The target was a bacterial DUF4241 domain-containing protein.

Target sequence: MADSEWLAKYETFKVKLRSQTDLESYFISDVIEDIKIDVIDAGSLYLPTGTVIACDPLVNLDTAEPFLQTVEAGTYPVKLCVVPSEKYGDRYACIKIEISQEKPVVYELAMTGSEQLDEEPSQGEYFGFGVDAGMGCIADIQTQKAFKAYWDRRLEEDSDIDPYNDLFEDLLEQNVKENPKYQSRYGDWLNWTVPDSSFNLIMCSSGWGDGCYPVYFGYDGNGKVCGIYVSFIDIKESYS

Starting binder sequence: SSEEFEYLVELARSEPVLNRLVRKLFVELPEEQGLPRRSLSIDQLAERYKDNQETFIDVAKKAIEAIEQ

This is the structural model for those sequences.
Amino acid sequence: MADSEWLAKYETFKVKLRSQTDLESYFISDVIEDIKIDVIDAGSLYLPTGTVIACDPLVNLDTAEPFLQTVEAGTYPVKLCVVPSEKYGDRYACIKIEISQEKPVVYELAMTGSEQLDEEPSQGEYFGFGVDAGMGCIADIQTQKAFKAYWDRRLEEDSDIDPYNDLFEDLLEQNVKENPKYQSRYGDWLNWTVPDSSFNLIMCSSGWGDGCYPVYFGYDGNGKVCGIYVSFIDIKESYS
Amino acid sequence: SSEEFEYLVELARSEPVLNRLVRKLFVELPEEQGLPRRSLSIDQLAERYKDNQETFIDVAKKAIEAIEQ
Repeated sequence: MADSEWLAKYETFKVKLRSQTDLESYFISDVIEDIKIDVIDAGSLYLPTGTVIACDPLVNLDTAEPFLQTVEAGTYPVKLCVVPSEKYGDRYACIKIEISQEKPVVYELAMTGSEQLDEEPSQGEYFGFGVDAGMGCIADIQTQKAFKAYWDRRLEEDSDIDPYNDLFEDLLEQNVKENPKYQSRYGDWLNWTVPDSSFNLIMCSSGWGDGCYPVYFGYDGNGKVCGIYVSFIDIKESYS
Repeated sequence: SSEEFEYLVELARSEPVLNRLVRKLFVELPEEQGLPRRSLSIDQLAERYKDNQETFIDVAKKAIEAIEQ
């Protein structure tokens, strides 16, 4: 819970929680430490409130807790960093929401306020969202609300439905047909708008699968958020 | 074998497409095999099938075959 004691601890600890990786480099270079990378244009993300969630959309899209950090409301370009590999397959390393054209000078860890801050973290340690079905997602809380209403309606008609089997499977496969590059035939990413709304989400395969993944807010030299980064793979560490 | 089971559990955890297909196939198993309506994570499935590893192995192999088509 983000009471005054929690906030005081966070302020003390936040320097330790910063990204140790210059995540923007995943989107401006075509190589990281001799590892070839590429960028997918995933369209845009509508952030009508600027309050953001990240989650595994196949598991807990309806209940994910929002981050305390916010951005200005708007619609922002989205890019995906992919590491193509014959050995390991095409792996998705990062989702970037481009809030402005400015370059980040620091990456602060996204926090929900529910994290346990009892002990000082090690340098570069992080908290993150859990992945239990191999997917990561970022969206505005309005998308979460719209999805919850949509899914509750579906559940009233059939209580045995599953988010993958009965919704996202077909959507992911259709996206492969439209955007085949760097995707398995079952799909690896999606830009999806909740039916009868303007509220969308971005999802992709979560790097090396199930796990816990950090989100970072990139701040420019004027202290403004210039990007949001869902980080799945430390390319230097995973591929060296 | 237990070695094969552990290998396939780790593969399903680390391969996002295999993860989803394994979970899907378990949801589709006959009800007498005990899956809840909501799909379980790979870790939950591994724990559930630790004493019936052949079922997990068979499902994982079917998912791999589907991917390789």

All structures and binding effects described here were predicted by computation, and none was measured.

The first step, E15I/P16Y/N19A/I67N, made predicted binding much weaker than that of the starting design, which remained the baseline. No reliable pose emerged. Binder E15 had formed a salt bridge with target R91, and N19 a hydrogen bond with target D210, which neither replacement side chain could supply. Tyrosine may also have been too large for the space P16 occupied against target G134, S205 and G209.

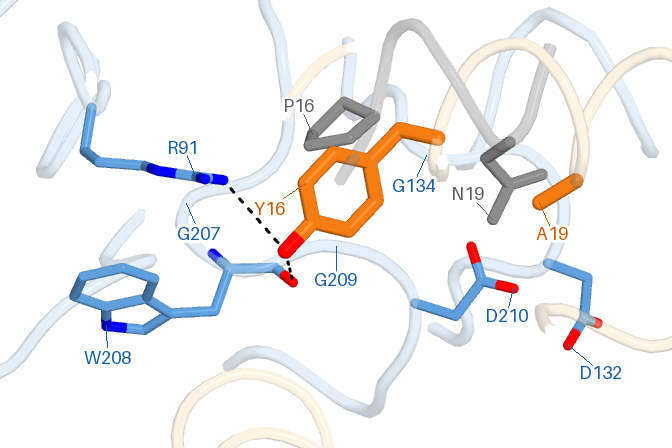
P16Y and N19A near target G134, G209 and D210, with old side chains gray, new ones orange and target residues blue. Here and below, any dashes link polar atoms that lie close in one sampled model; the discussion ignores those that don't recur across predictions.

With R13A/N19Q, predicted binding was weaker. Position 13, in the binder's first helix, kept its backbone hydrogen bond to target D210. Q19, in the second helix, retained the asparagine's contacts and also reached the backbone of target D132 and G134. The contacts did not explain the decline, although removing a positive charge near D210 may have contributed.

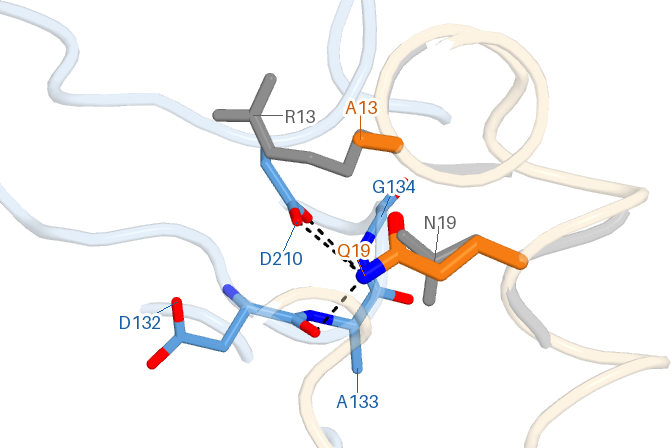
N19Q and R13A beside target D132, A133, G134 and D210.

N19R/A66L weakened predicted binding sharply and left the binder's placement uncertain. N19 had lain against target A133 while bonding to D210, and arginine may have been too long for that site despite its complementary charge. Position 66, in the fourth helix, had bonded to the target through its backbone, which leucine could in principle still do.

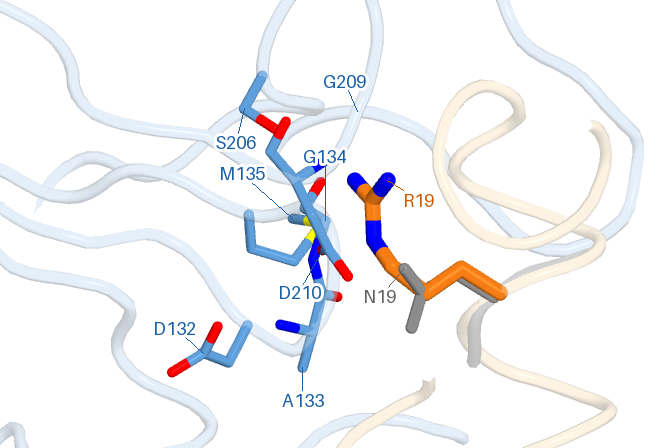
N19R laid onto the baseline pose, near target A133, G134 and D210.

Predicted binding was also much weaker for L21F/I42M. Binder F21 rested on target Y186, as leucine had, and M42 only grazed the target. However, binder R20 lost its hydrogen bond to the Y186 backbone, suggesting that one of the new side chains had disturbed the fit around that tyrosine.

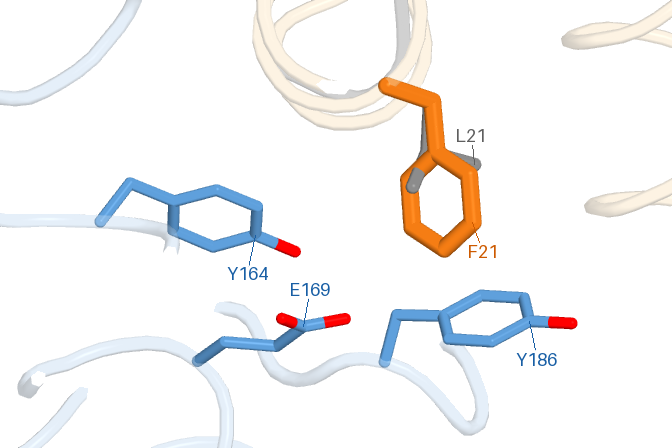
L21F with target Y164, E169 and Y186.

E15W/N19F/R23L/A66Y gave far weaker predicted binding, with no dependable model of the complex. The swaps put hydrophobic groups in place of the binder side chains that had paired with target R91 and D210 and leaned on A133. Lost polar partners and added bulk were both plausible causes.

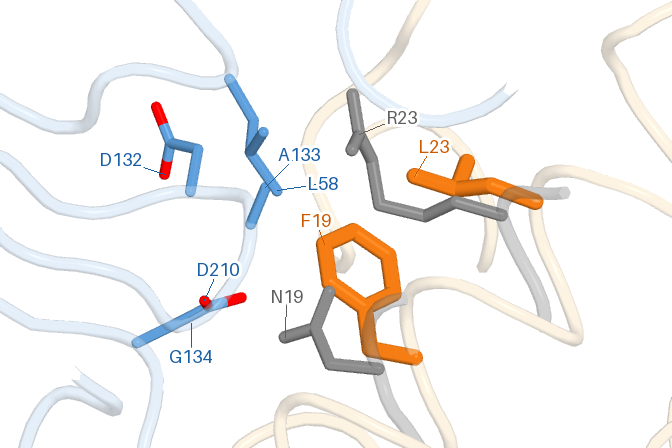
N19F and R23L placed on the baseline pose, near target D132, A133 and D210.

After E15R/L21F/R23Q/Q69E, predicted binding fell steeply, and the pose was again unresolved. Reversing the charge at binder position 15 would have set an arginine opposite target R91, turning attraction into repulsion. L21F, already part of one unfavorable variant, could also have contributed.

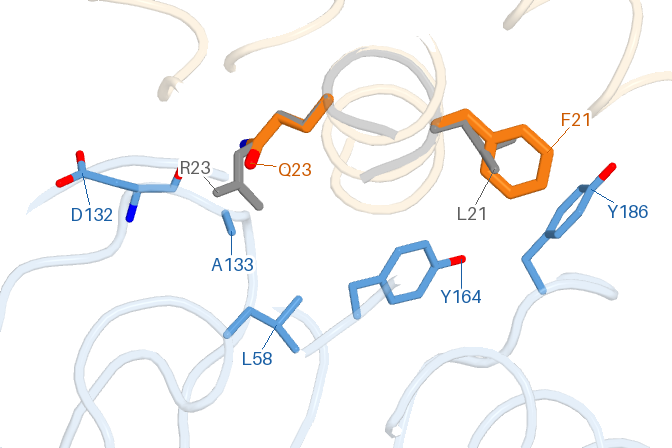
R23Q and L21F overlaid on the baseline pose, near target A133, Y164 and Y186.

The more conservative N19S/S41T/I67L/Q69E made predicted binding weaker. Binder T41 and L67 preserved the packing on target D132 and Y186, respectively, and position 69 stayed peripheral. The visible change was at the shorter S19, which lost the hydrogen bond to target D210 and only brushed A133, though its share of the decline was not isolated.

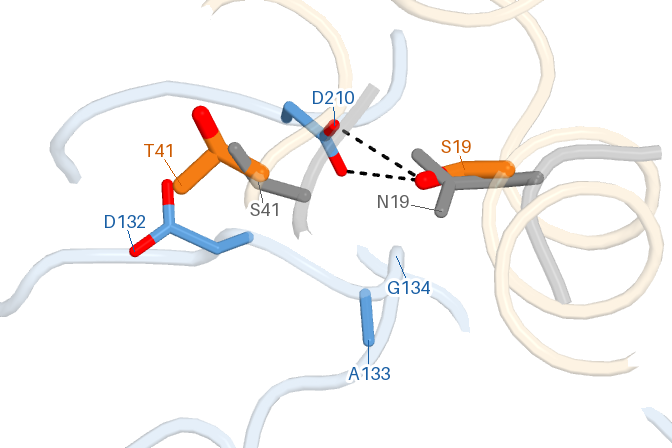
N19S and S41T with target D132, A133 and D210.

For V17Y/S39Q, predicted binding was much weaker. Both residues extended their reach: binder Y17 met target S184 as well as Y186, and Q39, in a loop, added target Y164 and N165 to its contact with D162. Meanwhile, binder R20 lost its bond to the Y186 backbone, L21 its packing on Y186, and K24 its packing on Y164. The larger side chains appeared to have gained contacts by unseating the second helix.

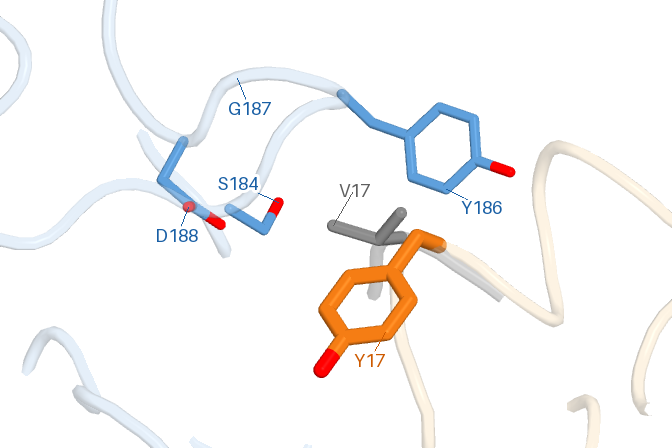
V17Y beside target S184, Y186 and G187.

S14T/V27I made predicted binding stronger, and this variant became the baseline. At the end of the binder's first helix, T14 kept the backbone hydrogen bond to target R91. In the second helix, V27 had scarcely reached target N165, whereas I27 packed against D162. A slightly longer hydrophobic side chain may have filled spare room there, although the swaps were tested only as a pair.

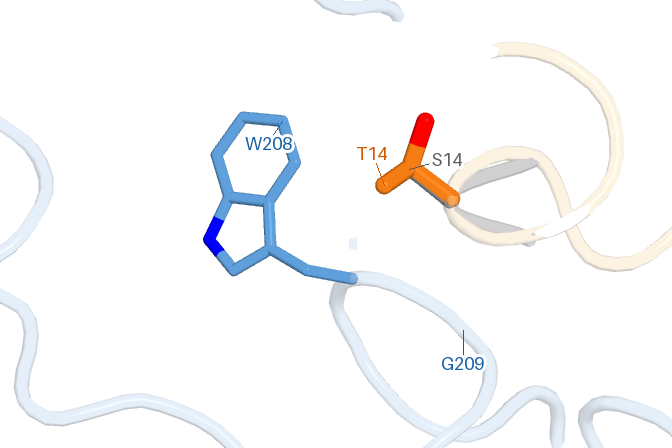
S14T near target W208 and G209.

Against this new baseline, K24W/I42H showed far weaker predicted binding and no trustworthy pose. Binder K24 had packed along target Y164 and N165 and formed a salt bridge with E169. Tryptophan offered neither the charge nor the slender shape, a likelier explanation than the change at the marginally contacting I42.

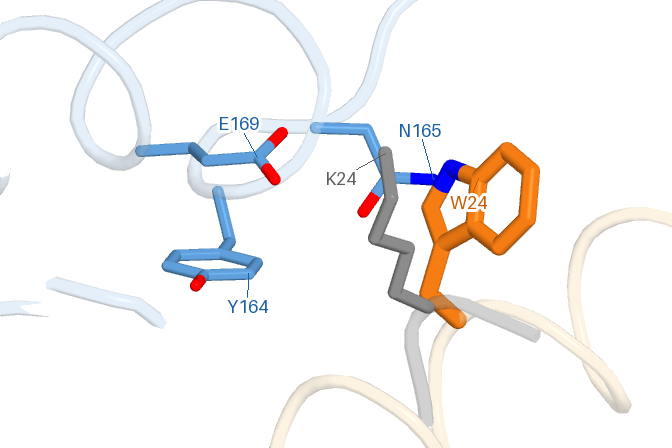
K24W set onto the baseline pose, beside target Y164, N165 and E169.

T14N/N19G/K24L/I67M likewise left predicted binding much weaker, and the binder could not be placed with confidence. The swaps removed the side chains that had bonded to target D210 and E169. Glycine, being very flexible, may also have destabilized the binder's second helix.

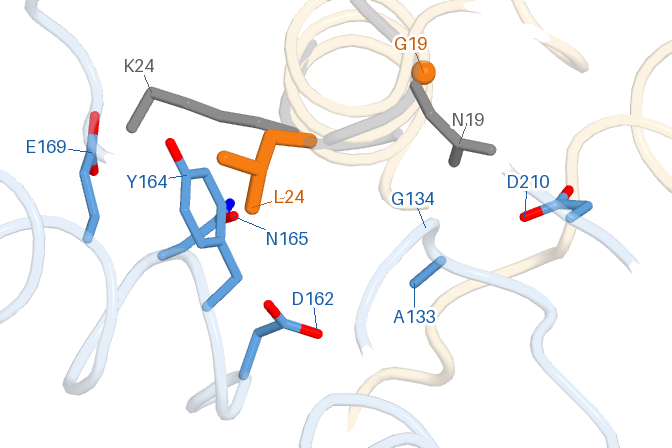
K24L and N19G on the baseline pose, near target Y164, E169 and D210.

A large drop in predicted binding followed I42E/Q69R, with no settled pose. Both original binder residues had made only glancing contact, I42 with target D210 and Q69 with target R185. Each swap, however, brought a like charge toward that neighbor, so repulsion was a reasonable inference even at the interface's edge.

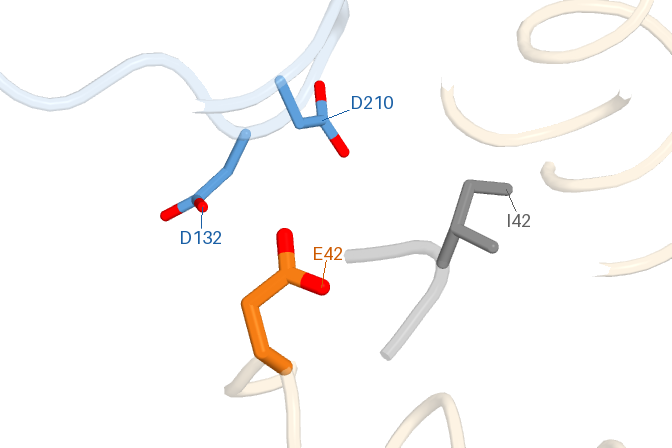
I42E superimposed on the baseline pose, near target D132 and D210.

R13M/P16E/R37P/Q69A weakened predicted binding greatly and yielded no credible complex. Glutamate introduced a charge where the compact binder P16 had nestled against target G134, S205 and G209. In the binder's loop, proline also could not reproduce the hydrogen bond from R37 to the backbone of target D160.

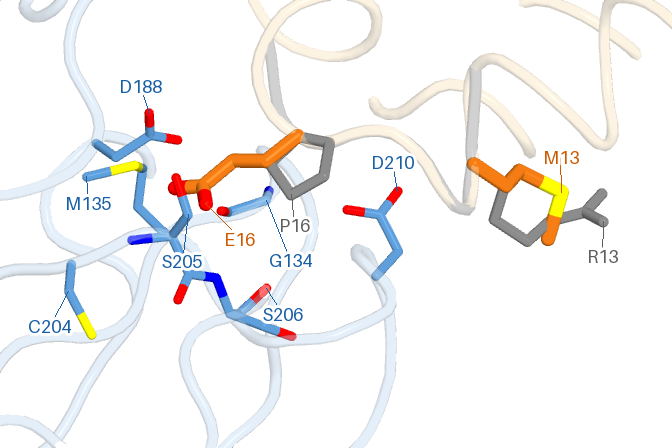
P16E and R13M laid onto the baseline pose, near target G134, S205 and D210.

Predicted binding was far weaker with T14F/N19L/R20I/R37Y, whose pose was also uncertain. Binder R20 had packed against target L58, M135 and Y164 while bonding to the backbone of Y186 and G187. Isoleucine lacked both that reach and the hydrogen-bonding tip, although the other swaps prevented assigning the loss to it alone.

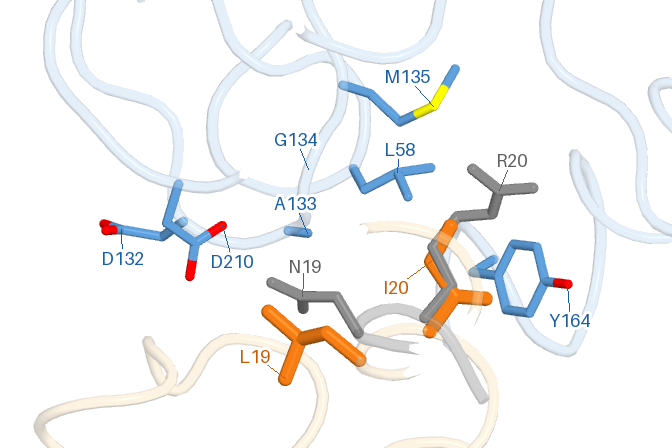
R20I and N19L modelled on the baseline pose, among target L58, M135, Y164 and D210.

N19S/E28D/R37K/A66P left predicted binding essentially unchanged, and the baseline was retained. This time binder S19 kept both the packing on target A133 and the bond to D210, so serine could serve there in some settings. D28 gained a hydrogen bond to target N165, while K37 still packed on D160 without bonding to it. P66 kept a backbone bond to target R185 but not Y186. Gains and losses may have cancelled.

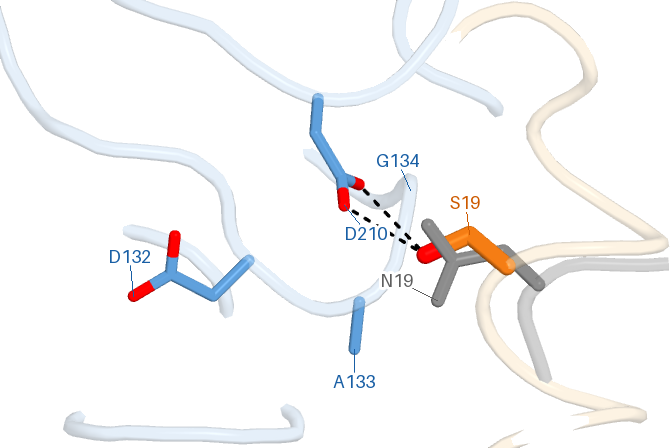
N19S beside target A133, G134 and D210.

T14S/Q53P/A66K/E68K also made no appreciable difference to predicted binding and was not carried forward. Binder positions 14 and 66 kept their backbone bonds, 53 and 68 had no persistent target contact, and K24 gained a backbone bond to target N165. That serine could return at 14 hinted that I27 had mattered more in the earlier gain.

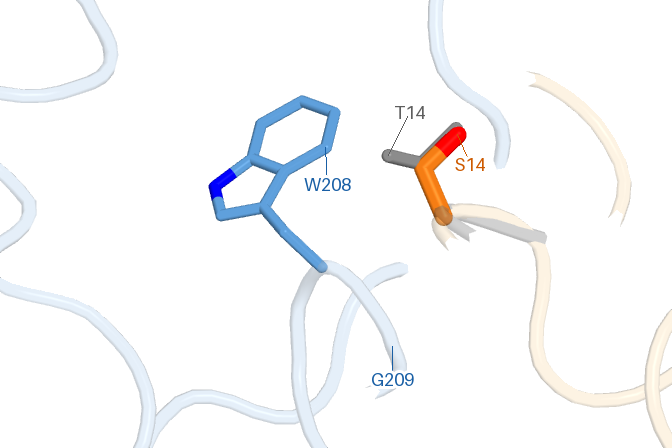
T14S near target W208 and G209.

With S1P/E10R/R38V/A66L, predicted binding became stronger, and the variant took over as the baseline. Binder positions 1, 10 and 38 had no lasting target contact before or after. L66 kept the backbone bond to target Y186 but lost that to R185. K24 gained the backbone bond to target N165, but had also done so in the preceding, neutral step. The contacts therefore left the gain unexplained. Leucine's acceptance here did suggest that arginine had been the liability in N19R/A66L.

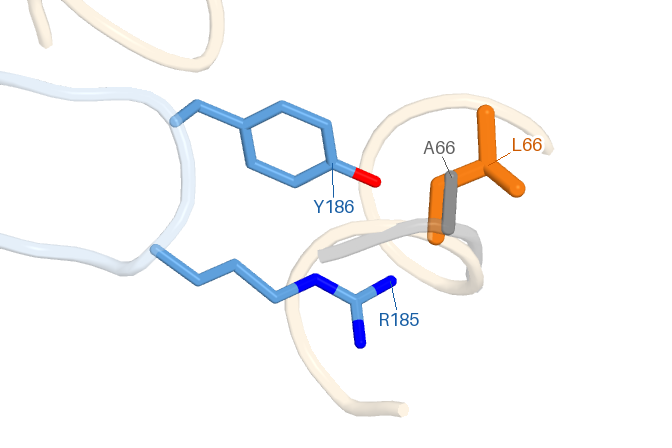
A66L beside target R185 and Y186.

T14R/N19V/K24E/I27L made predicted binding much weaker, without a reliable pose. Glutamate at binder position 24 would have faced target E169 with a like charge, and valine at 19 could not supply the side-chain bond to target D210. Either might have been enough.

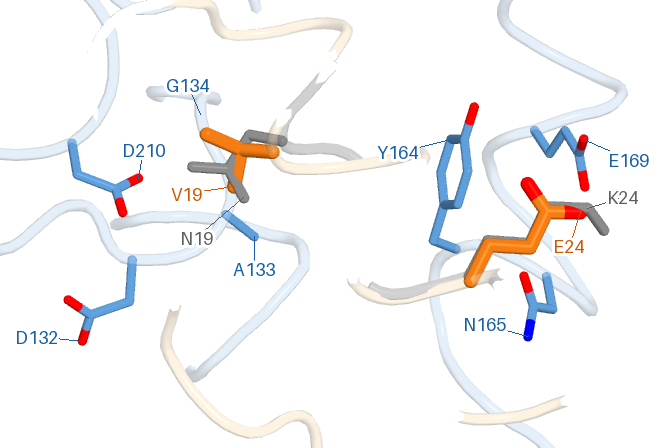
K24E and N19V near target Y164, N165, E169 and D210.

The best design overall thus carried S14T/V27I and S1P/E10R/R38V/A66L. Its interface was modelled with confidence, and its predicted binding was much stronger than at the start.

Final binder sequence: PSEEFEYLVRLARTEPVLNRLVRKLFIELPEEQGLPRVSLSIDQLAERYKDNQETFIDVAKKAIELIEQ

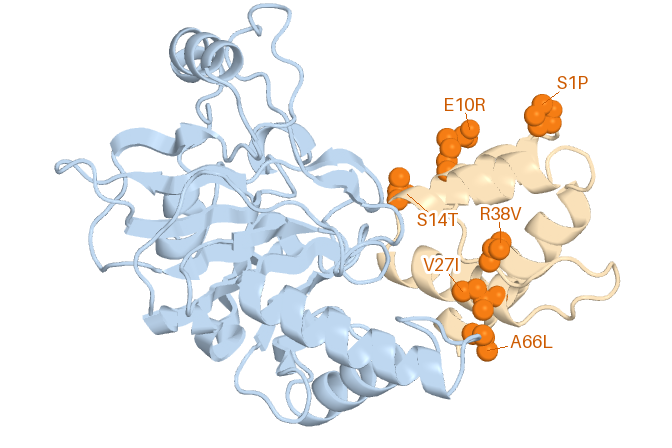
The whole final complex, with the target pale blue, the binder pale orange and side chains that differ from the start as orange spheres.

Although grouped swaps left individual contributions uncertain, the predictions favored an interface carried by the binder's second helix. That meant a compact P16 against target G134, S205 and G209, and a small hydrogen-bonding residue at 19, asparagine or sometimes serine, for target D210. Long, positive side chains suited 20 and 24, with arginine reaching the backbone of target Y186 and G187 and lysine pairing with E169. Aliphatic residues at binder positions 17, 21 and 67 covered target Y186, and isoleucine at 27 met D162. In the binder's loops, acidic E15 complemented target R91 and basic R37 complemented D160, while 14 and 66 bonded through their backbones and accepted some variation.

The predictions disfavored variants with aromatic bulk in the second helix, hydrophobic replacements for its polar anchors, or like charges facing target R91, E169, R185 or D210. Added contacts were no advantage when they came at the cost of that helix's fit against target Y164 and Y186.